# Designing a minibinder for a Strongyloides transthyretin-like protein

The target is a transthyretin-like family protein from Strongyloides, possibly a single domain of it.

Target sequence: MKMNFKTIIFFLIIYIQISIERRSSTRIQVVGVIGTILCKGKPYYHARVKLVNYLTFRYLDVLDSITTNRYGYFYVRGHTKGYFTIRPYLEIYHKCNRERKGYKEISIRIPTSYVFRGPVIHKYYNLGFFDLAGVKSKKKYVLEYIK

Starting binder sequence: EDEDEDDDEDETLYIVGGVNFPFSESSLKSPKKMEALLQEFKSLSKEDAKKLLEALEKRYGDKFKNNPYYKKLLEVVTQ

Backbone model:
Amino acid sequence: MKMNFKTIIFFLIIYIQISIERRSSTRIQVVGVIGTILCKGKPYYHARVKLVNYLTFRYLDVLDSITTNRYGYFYVRGHTKGYFTIRPYLEIYHKCNRERKGYKEISIRIPTSYVFRGPVIHKYYNLGFFDLAGVKSKKKYVLEYIK
Amino acid sequence: EDEDEDDDEDETLYIVGGVNFPFSESSLKSPKKMEALLQEFKSLSKEDAKKLLEALEKRYGDKFKNNPYYKKLLEVVTQ
Repeated sequence: MKMNFKTIIFFLIIYIQISIERRSSTRIQVVGVIGTILCKGKPYYHARVKLVNYLTFRYLDVLDSITTNRYGYFYVRGHTKGYFTIRPYLEIYHKCNRERKGYKEISIRIPTSYVFRGPVIHKYYNLGFFDLAGVKSKKKYVLEYIK
Repeated sequence: EDEDEDDDEDETLYIVGGVNFPFSESSLKSPKKMEALLQEFKSLSKEDAKKLLEALEKRYGDKFKNNPYYKKLLEVVTQ
């Protein structure tokens, strides 16, 4: 069987396209976070919870956004494409213990071990019961659970 | 705004007994933050306060043990 130059180039282009699509598909990154928000030990209703990818100091990509229910529960799930592993943060906007106008904002770093390649979230980062009381606004936190 | 806090990456938020305590190496230099820590120790169960004390000792070592508040924190845990 004789293959000319144009036929060989055609198959190379198809092969390259297939490879690009497979690499792009395997570069989908997923992350999920669950938890319960409290204020002074009580469920905190209507906190705004955003799952974000920190792109630069000034720019965030919002992957998901939800409010806590009457039991303080939330679920957020995000996906994005990218060559580099994302830096996910959970932003929480609230008025717990707020005497002034406006709202407080905190950010919690989600460990990159909870970021998975592919469409399946194999484990959720569980915030557990997280009390907003005494937490300083406009800060980024890493949580250390003491058992 | 005018708060020129050069917070490096992330502050550690210690979670014990369902309550959280923001703390960093810079907190050791702030009497206000150390007093707040003391008040949180008093509100925790003795077991939880002991666990938090041990975590801070492990994390900060002599920087923590040399802090003027250390003896007060230890008294809360051992009383």

Every structure here, and every gain or loss in binding, comes from computation, and none has been checked by experiment.

## The first strand and the loop before it

We begin with a pair of replacements in the binder, Asp7 to Trp and Glu11 to Val. Predicted affinity rises. Asp7, in the acidic opening loop, only grazes the target's Lys139, and Trp finds no lasting contact in this model. On the first strand, Val11 still lies against the target's Tyr141 and keeps a backbone hydrogen bond to Val142, though the one to Lys140 drops out. Valine favors strands, which may help, but the pose also shifts and we cannot divide the credit. Both replacements go forward in the running best.

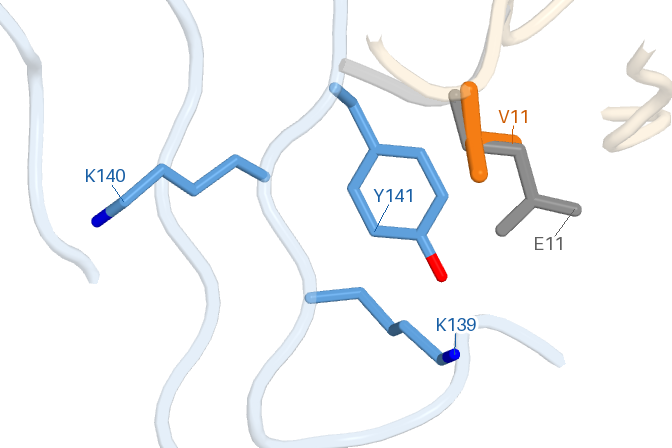
Glu11 to Val beside the target's Lys139, Lys140 and Tyr141, with the old side chain gray, the new one orange and target residues blue. Here and below, any dashes link polar atoms that lie close in one sampled model; the text counts only contacts that most of the models share.

Further along that strand, we take Tyr14 to His, and the design ranks far lower. The binder's tyrosine rests across the target's Glu144 and Ile146, whereas the His variant cannot be placed reliably. We might infer that a smaller, more polar ring covers this surface poorly, but we have no trustworthy contacts to check.

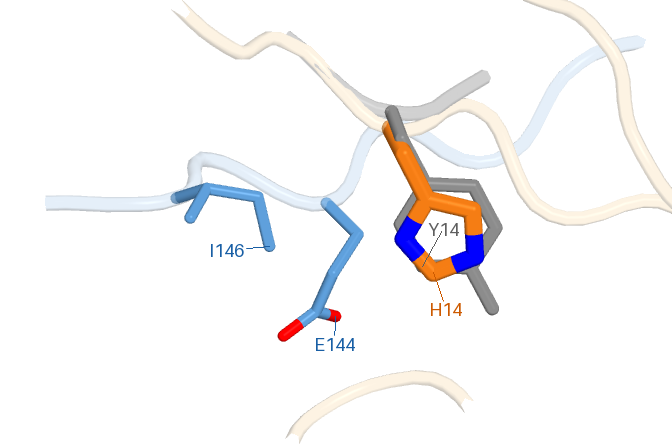
Tyr14 to His, laid onto the earlier pose, with the target's Glu144 and Ile146.

## Position 20, on the second strand

Now consider Asn20 to Gln, which is predicted to improve binding. The binder's Asn donates a hydrogen bond to the backbone of the target's Asp131. Gln preserves that bond and also nestles against Asp131, while the binder's Leu13 gains contact with the target's Val135. The extra methylene plausibly lets the same amide sit more snugly. Gln20 joins the running best.

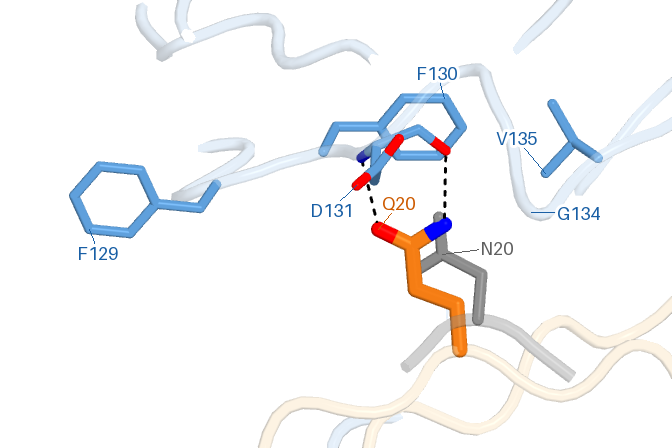
Asn20 to Gln near the target's Phe129, Phe130, Asp131, Gly134 and Val135.

What about Gln20 to Phe? Predicted affinity falls sharply. The ring does find hydrophobic partners, the target's Phe130 and Val135, and the binder's Leu52 comes against the target's Ile146. But a Phe side chain cannot hydrogen-bond to the Asp131 backbone. The new nonpolar contacts apparently fail to make up for that loss, so we keep Gln.

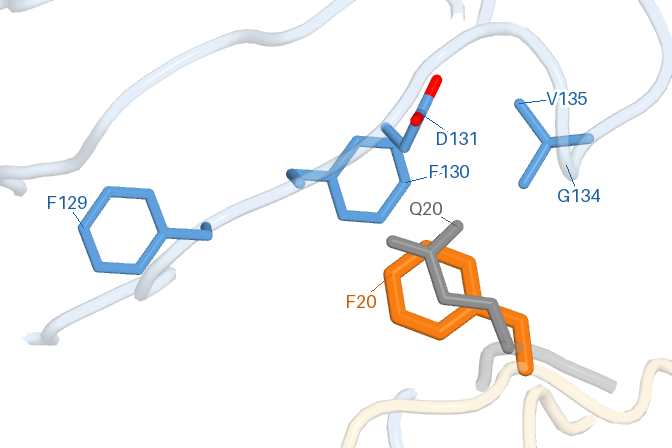
Gln20 to Phe among the target's Phe129, Phe130, Asp131, Gly134 and Val135.

## Along the binder's strands

We return to Tyr14 to His, this time with Gln20 in place. Again it ranks far below the running best. Where Tyr covers the target's Glu144 and Ile146, His leaves us without a dependable model of the complex. The gain at position 20 does not rescue it.

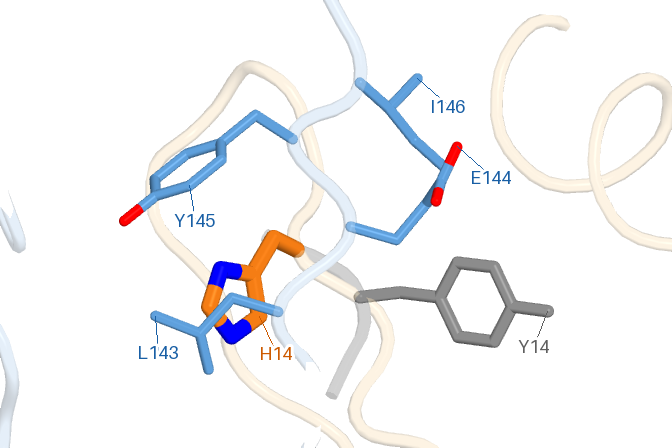
Tyr14 to His, overlaid on the earlier pose, beside the target's Leu143, Glu144, Tyr145 and Ile146.

The next design combines Val11 to Gln with Val16 to Ile, and predicted affinity holds level. Both Val and Gln at position 11 touch the target's Tyr141, and both here make backbone hydrogen bonds to Lys140 and Val142. Ile16 meets the target's Ile146 just as Val does. Backbone pairing needs no particular side chain, which may explain the tolerance at position 11. The valines stay.

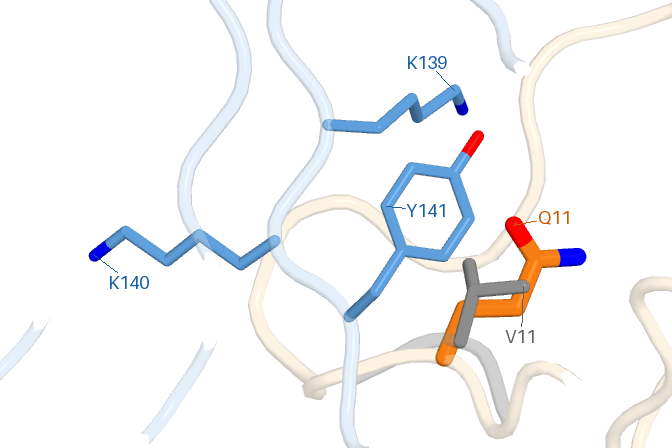
Val11 to Gln with the target's Lys139, Lys140 and Tyr141.

Taking Tyr14 to Glu together with Gln20 to His is predicted to impair binding severely. No reliable pose emerges, so we cannot see what replaces the tyrosine's contacts with the target's Glu144 and Ile146, or the glutamine's bond to Asp131. Glu14 would remove the ring and put a negative charge near Glu144. That makes it a reasonable suspect, though His20 could contribute too.

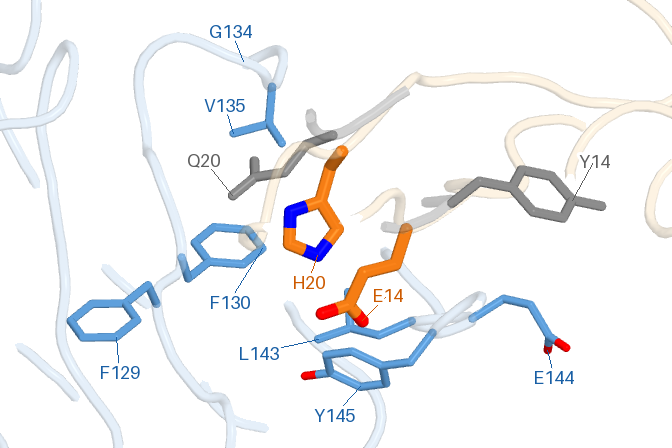
Gln20 to His and Tyr14 to Glu, laid onto the earlier pose, with the target's Phe129, Phe130, Gly134, Val135, Leu143, Glu144 and Tyr145.

## The acidic loop

At the binder's very tip, Glu1 to His leaves the ranking essentially unchanged. Glu1 forms a salt bridge with the target's Lys136, and His has no persistent partner. An exposed ion pair on a mobile terminus is probably worth little. The running best retains Glu.

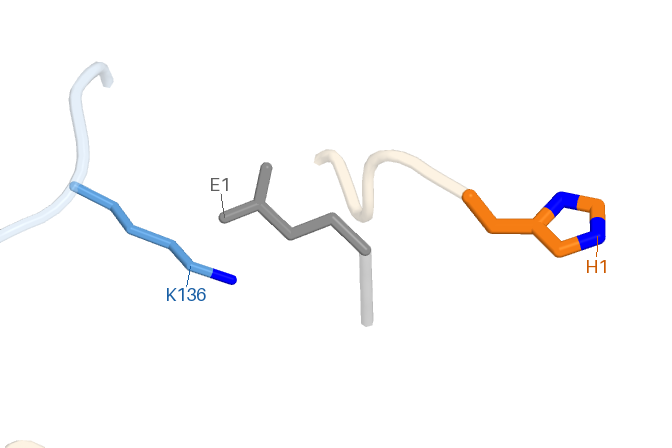
Glu1 to His near the target's Lys136.

With Asp10 to Glu, just before the first strand, the design ranks higher. Asp forms a salt bridge with the target's Arg109. Glu maintains it and also leans against the target's Lys140 and Val142. The longer side chain seems to add packing while still delivering the charge, and we carry Glu10 forward.

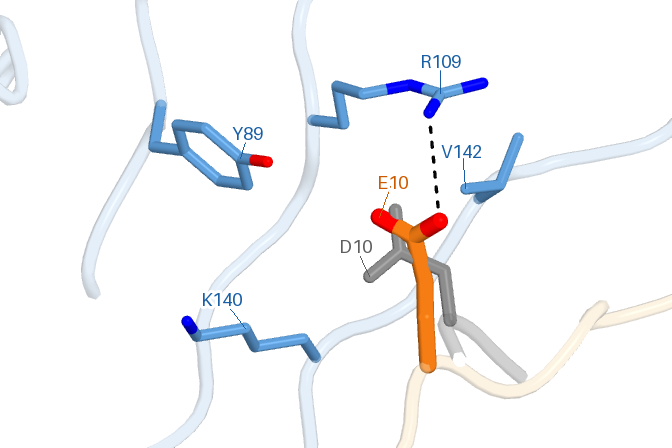
Asp10 to Glu with the target's Tyr89, Arg109, Lys140 and Val142.

The opposite exchange earlier in the loop, Glu3 to Asp, makes no appreciable difference to predicted affinity. The binder's Glu3 has no regular partner, and Asp merely brushes the target's Ser137. With so little contact, length seems unimportant, and Glu3 remains.

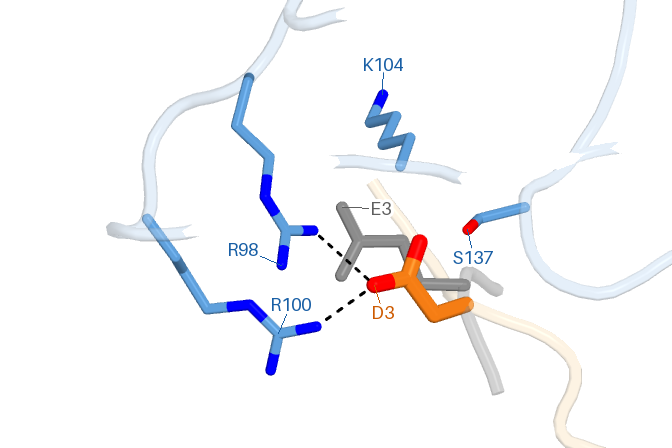
Glu3 to Asp with the target's Arg98, Arg100, Lys104 and Ser137.

Next we reverse a charge with Glu9 to Arg. The design ranks about even with the running best. Glu9 only skims the target's Lys139 and Lys140, and Arg skims Lys140 alone. The binder's Trp7, which by now lies against the target's Glu105, Ile106 and Lys138, loses those contacts. That this costs so little suggests the loop's placement is not critical. We leave Glu9 as it is.

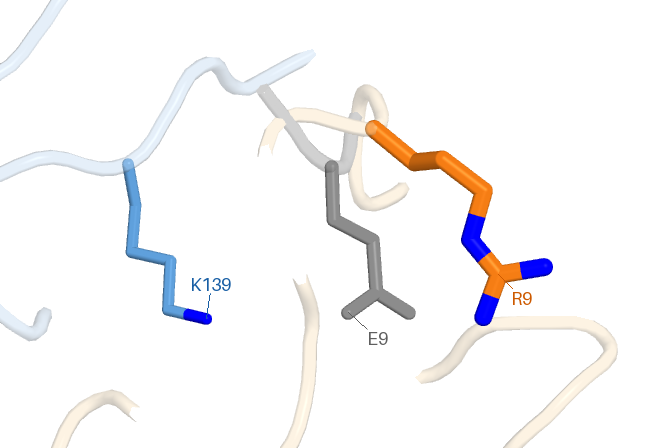
Glu9 to Arg beside the target's Lys139.

Glu1 to Tyr, paired with Asp2 to Gly, is likewise predicted to be neutral. In this comparison the binder's Glu1 has no stable contact, and Asp2 makes only a glancing one with the target's Lys136. Neither new residue engages the target. Two acidic groups thus appear dispensable, but the running best stays as it is.

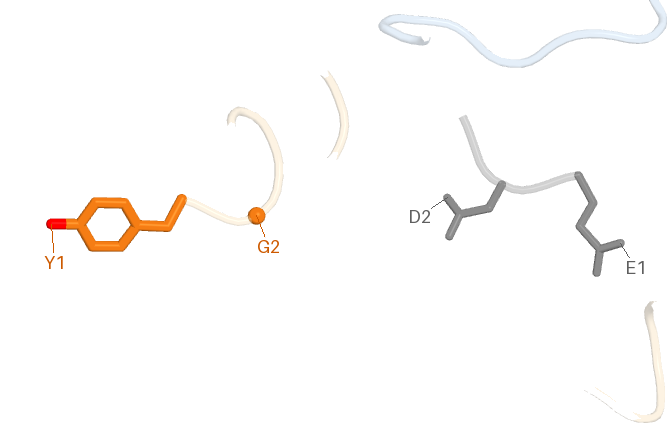
Asp2 to Gly and Glu1 to Tyr, with the old binder laid onto the new pose and no target residue close enough to draw.

## Around the edges of the interface

On the binder's second strand we take Phe21 to Val, and predicted affinity rises. Neither residue is in regular contact with the target, and the binder's Ile15 actually loses its contact with the target's Leu143. The contacts do not explain this result. An effect on the binder's own fold is possible, but that is conjecture. Val21 enters the running best.

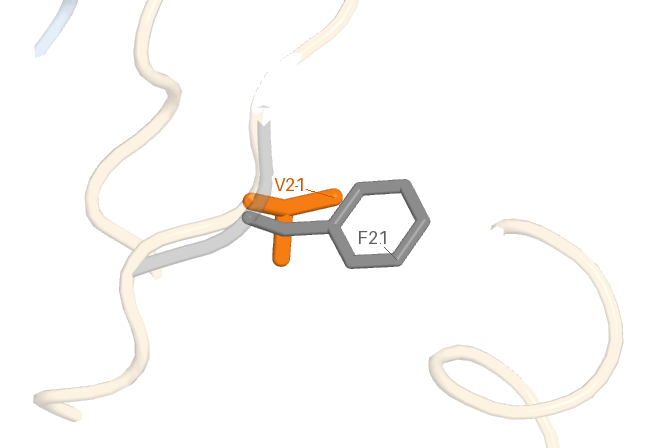
Phe21 to Val, with no target residue near enough to show.

Back in the loop, Glu3 to Asp with Asp8 to Asn neither raises nor lowers the rank noticeably. Both binder positions lack a consistent target partner, before and after, so shortening one acid and neutralizing another probably disturbs little. Neither replacement is kept.

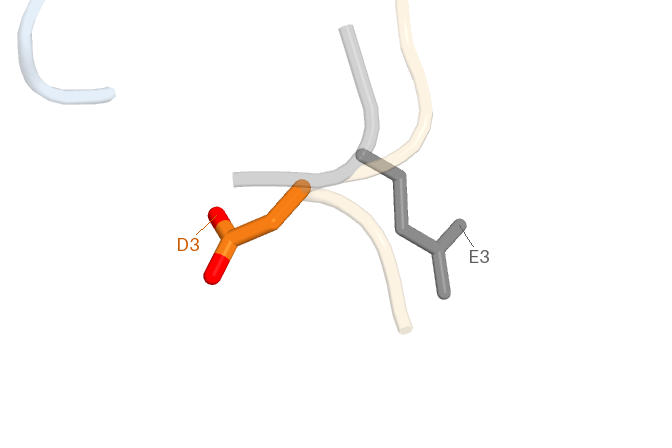
Glu3 to Asp, with no target residue within drawing range.

Glu3 to Asp on its own also leaves predicted affinity steady. Neither acid settles against the target here. Alongside the previous design, this suggests that the two loop replacements are each neutral, with no cancellation between them.

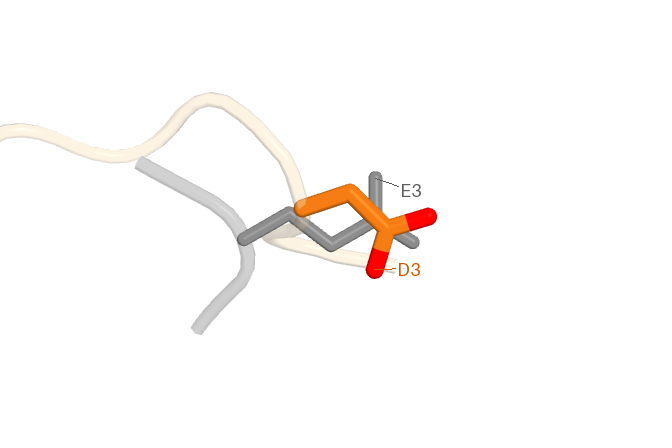
Glu3 to Asp, again with no nearby target residue to draw.

## Facing the target's Glu144 and Ile146

Now we try Tyr14 to Val, and predicted binding is greatly impaired. This time we have a pose to inspect. The binder's Val still touches the target's Ile146 but no longer reaches Glu144. Being hydrophobic and suited to a strand is apparently insufficient. Taken with His and Glu, the result suggests that this position needs the reach and broad face of tyrosine, which we retain.

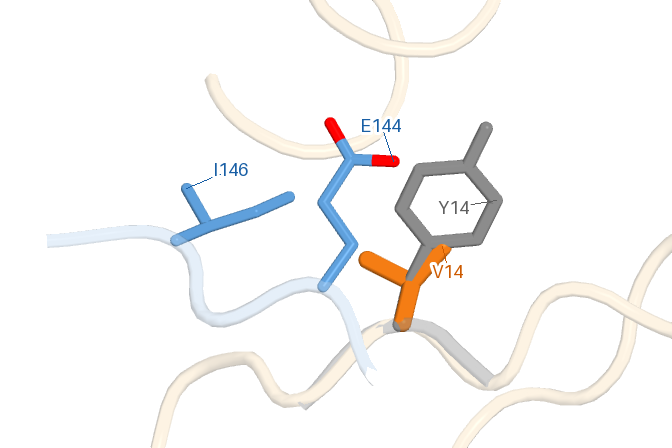
Tyr14 to Val against the target's Glu144 and Ile146.

In the binder's third helix, Ala55 to Glu ranks about the same as the running best. Both side chains touch the target's Ile146. Glu also brings its negative charge close to the target's Glu144, while the binder's Arg59 gains a salt bridge to that same residue. Repulsion and attraction may roughly cancel. Ala55 stays.

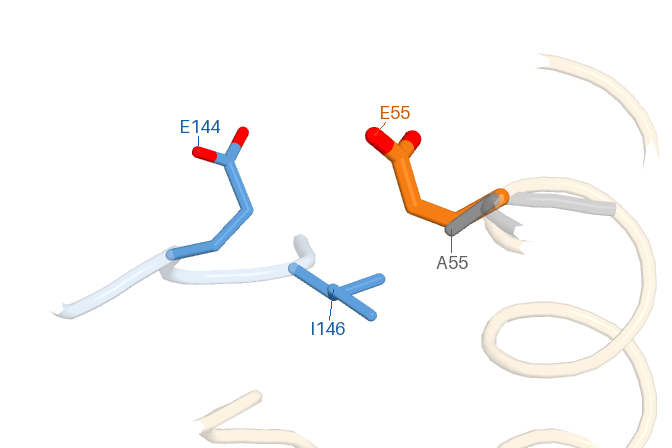
Ala55 to Glu beside the target's Glu144 and Ile146.

## The whole interface

The best design overall carries Asp7 to Trp, Asp10 to Glu, Glu11 to Val, Asn20 to Gln and Phe21 to Val. It ranks far higher than the starting binder, and its interface is predicted with confidence.

Final binder sequence: EDEDEDWDEEVTLYIVGGVQVPFSESSLKSPKKMEALLQEFKSLSKEDAKKLLEALEKRYGDKFKNNPYYKKLLEVVTQ

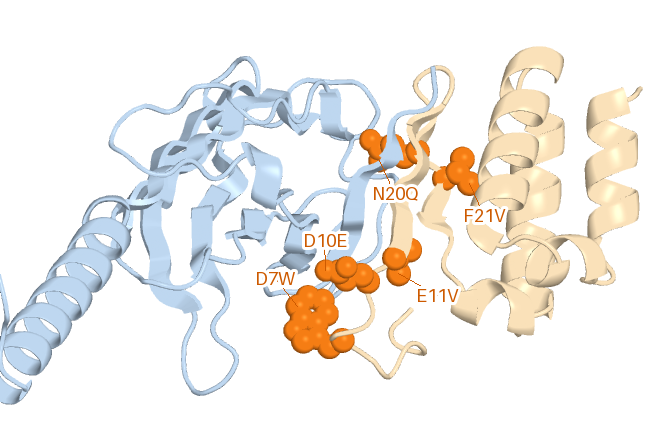
The final complex, with the target pale blue, the binder pale orange and side chains that differ from the start as orange spheres.

So what does this target want? The predictions favor a binder strand whose backbone, at positions 11, 13 and 15, pairs with the target's Lys140, Val142, Glu144 and Ile146. Nonpolar side chains accompany that pairing: Leu13 sits among the target's Phe130, Val135, Tyr141 and Leu143, and Ile15 meets Tyr145. The target's Ile146 is surrounded by the binder's Tyr14, Val16, Lys51 and Ala55, with Lys51 also hydrogen-bonding to the backbone of Lys147. Leu13, Ile15 and Lys51 are never varied, so their importance rests on the models alone.

Among the tested positions, the predictions favor tyrosine at 14, spanning the target's Glu144 and Ile146. They favor glutamine at 20, long enough to lie against Asp131 while bonding to its backbone. At 10 they favor glutamate, which pairs with the target's Arg109 and, in the final model, hydrogen-bonds to Tyr89. Val is preferred to Phe at 21 for reasons we cannot see. Trp7 ends up against the target's Glu105, Lys138 and Lys139, although its own contribution is unresolved.

The tip of the loop and positions 11, 16 and 55 appear to leave some freedom. What the predictions warn against is shrinking Tyr14, or trading the hydrogen bond at position 20 for hydrophobic bulk.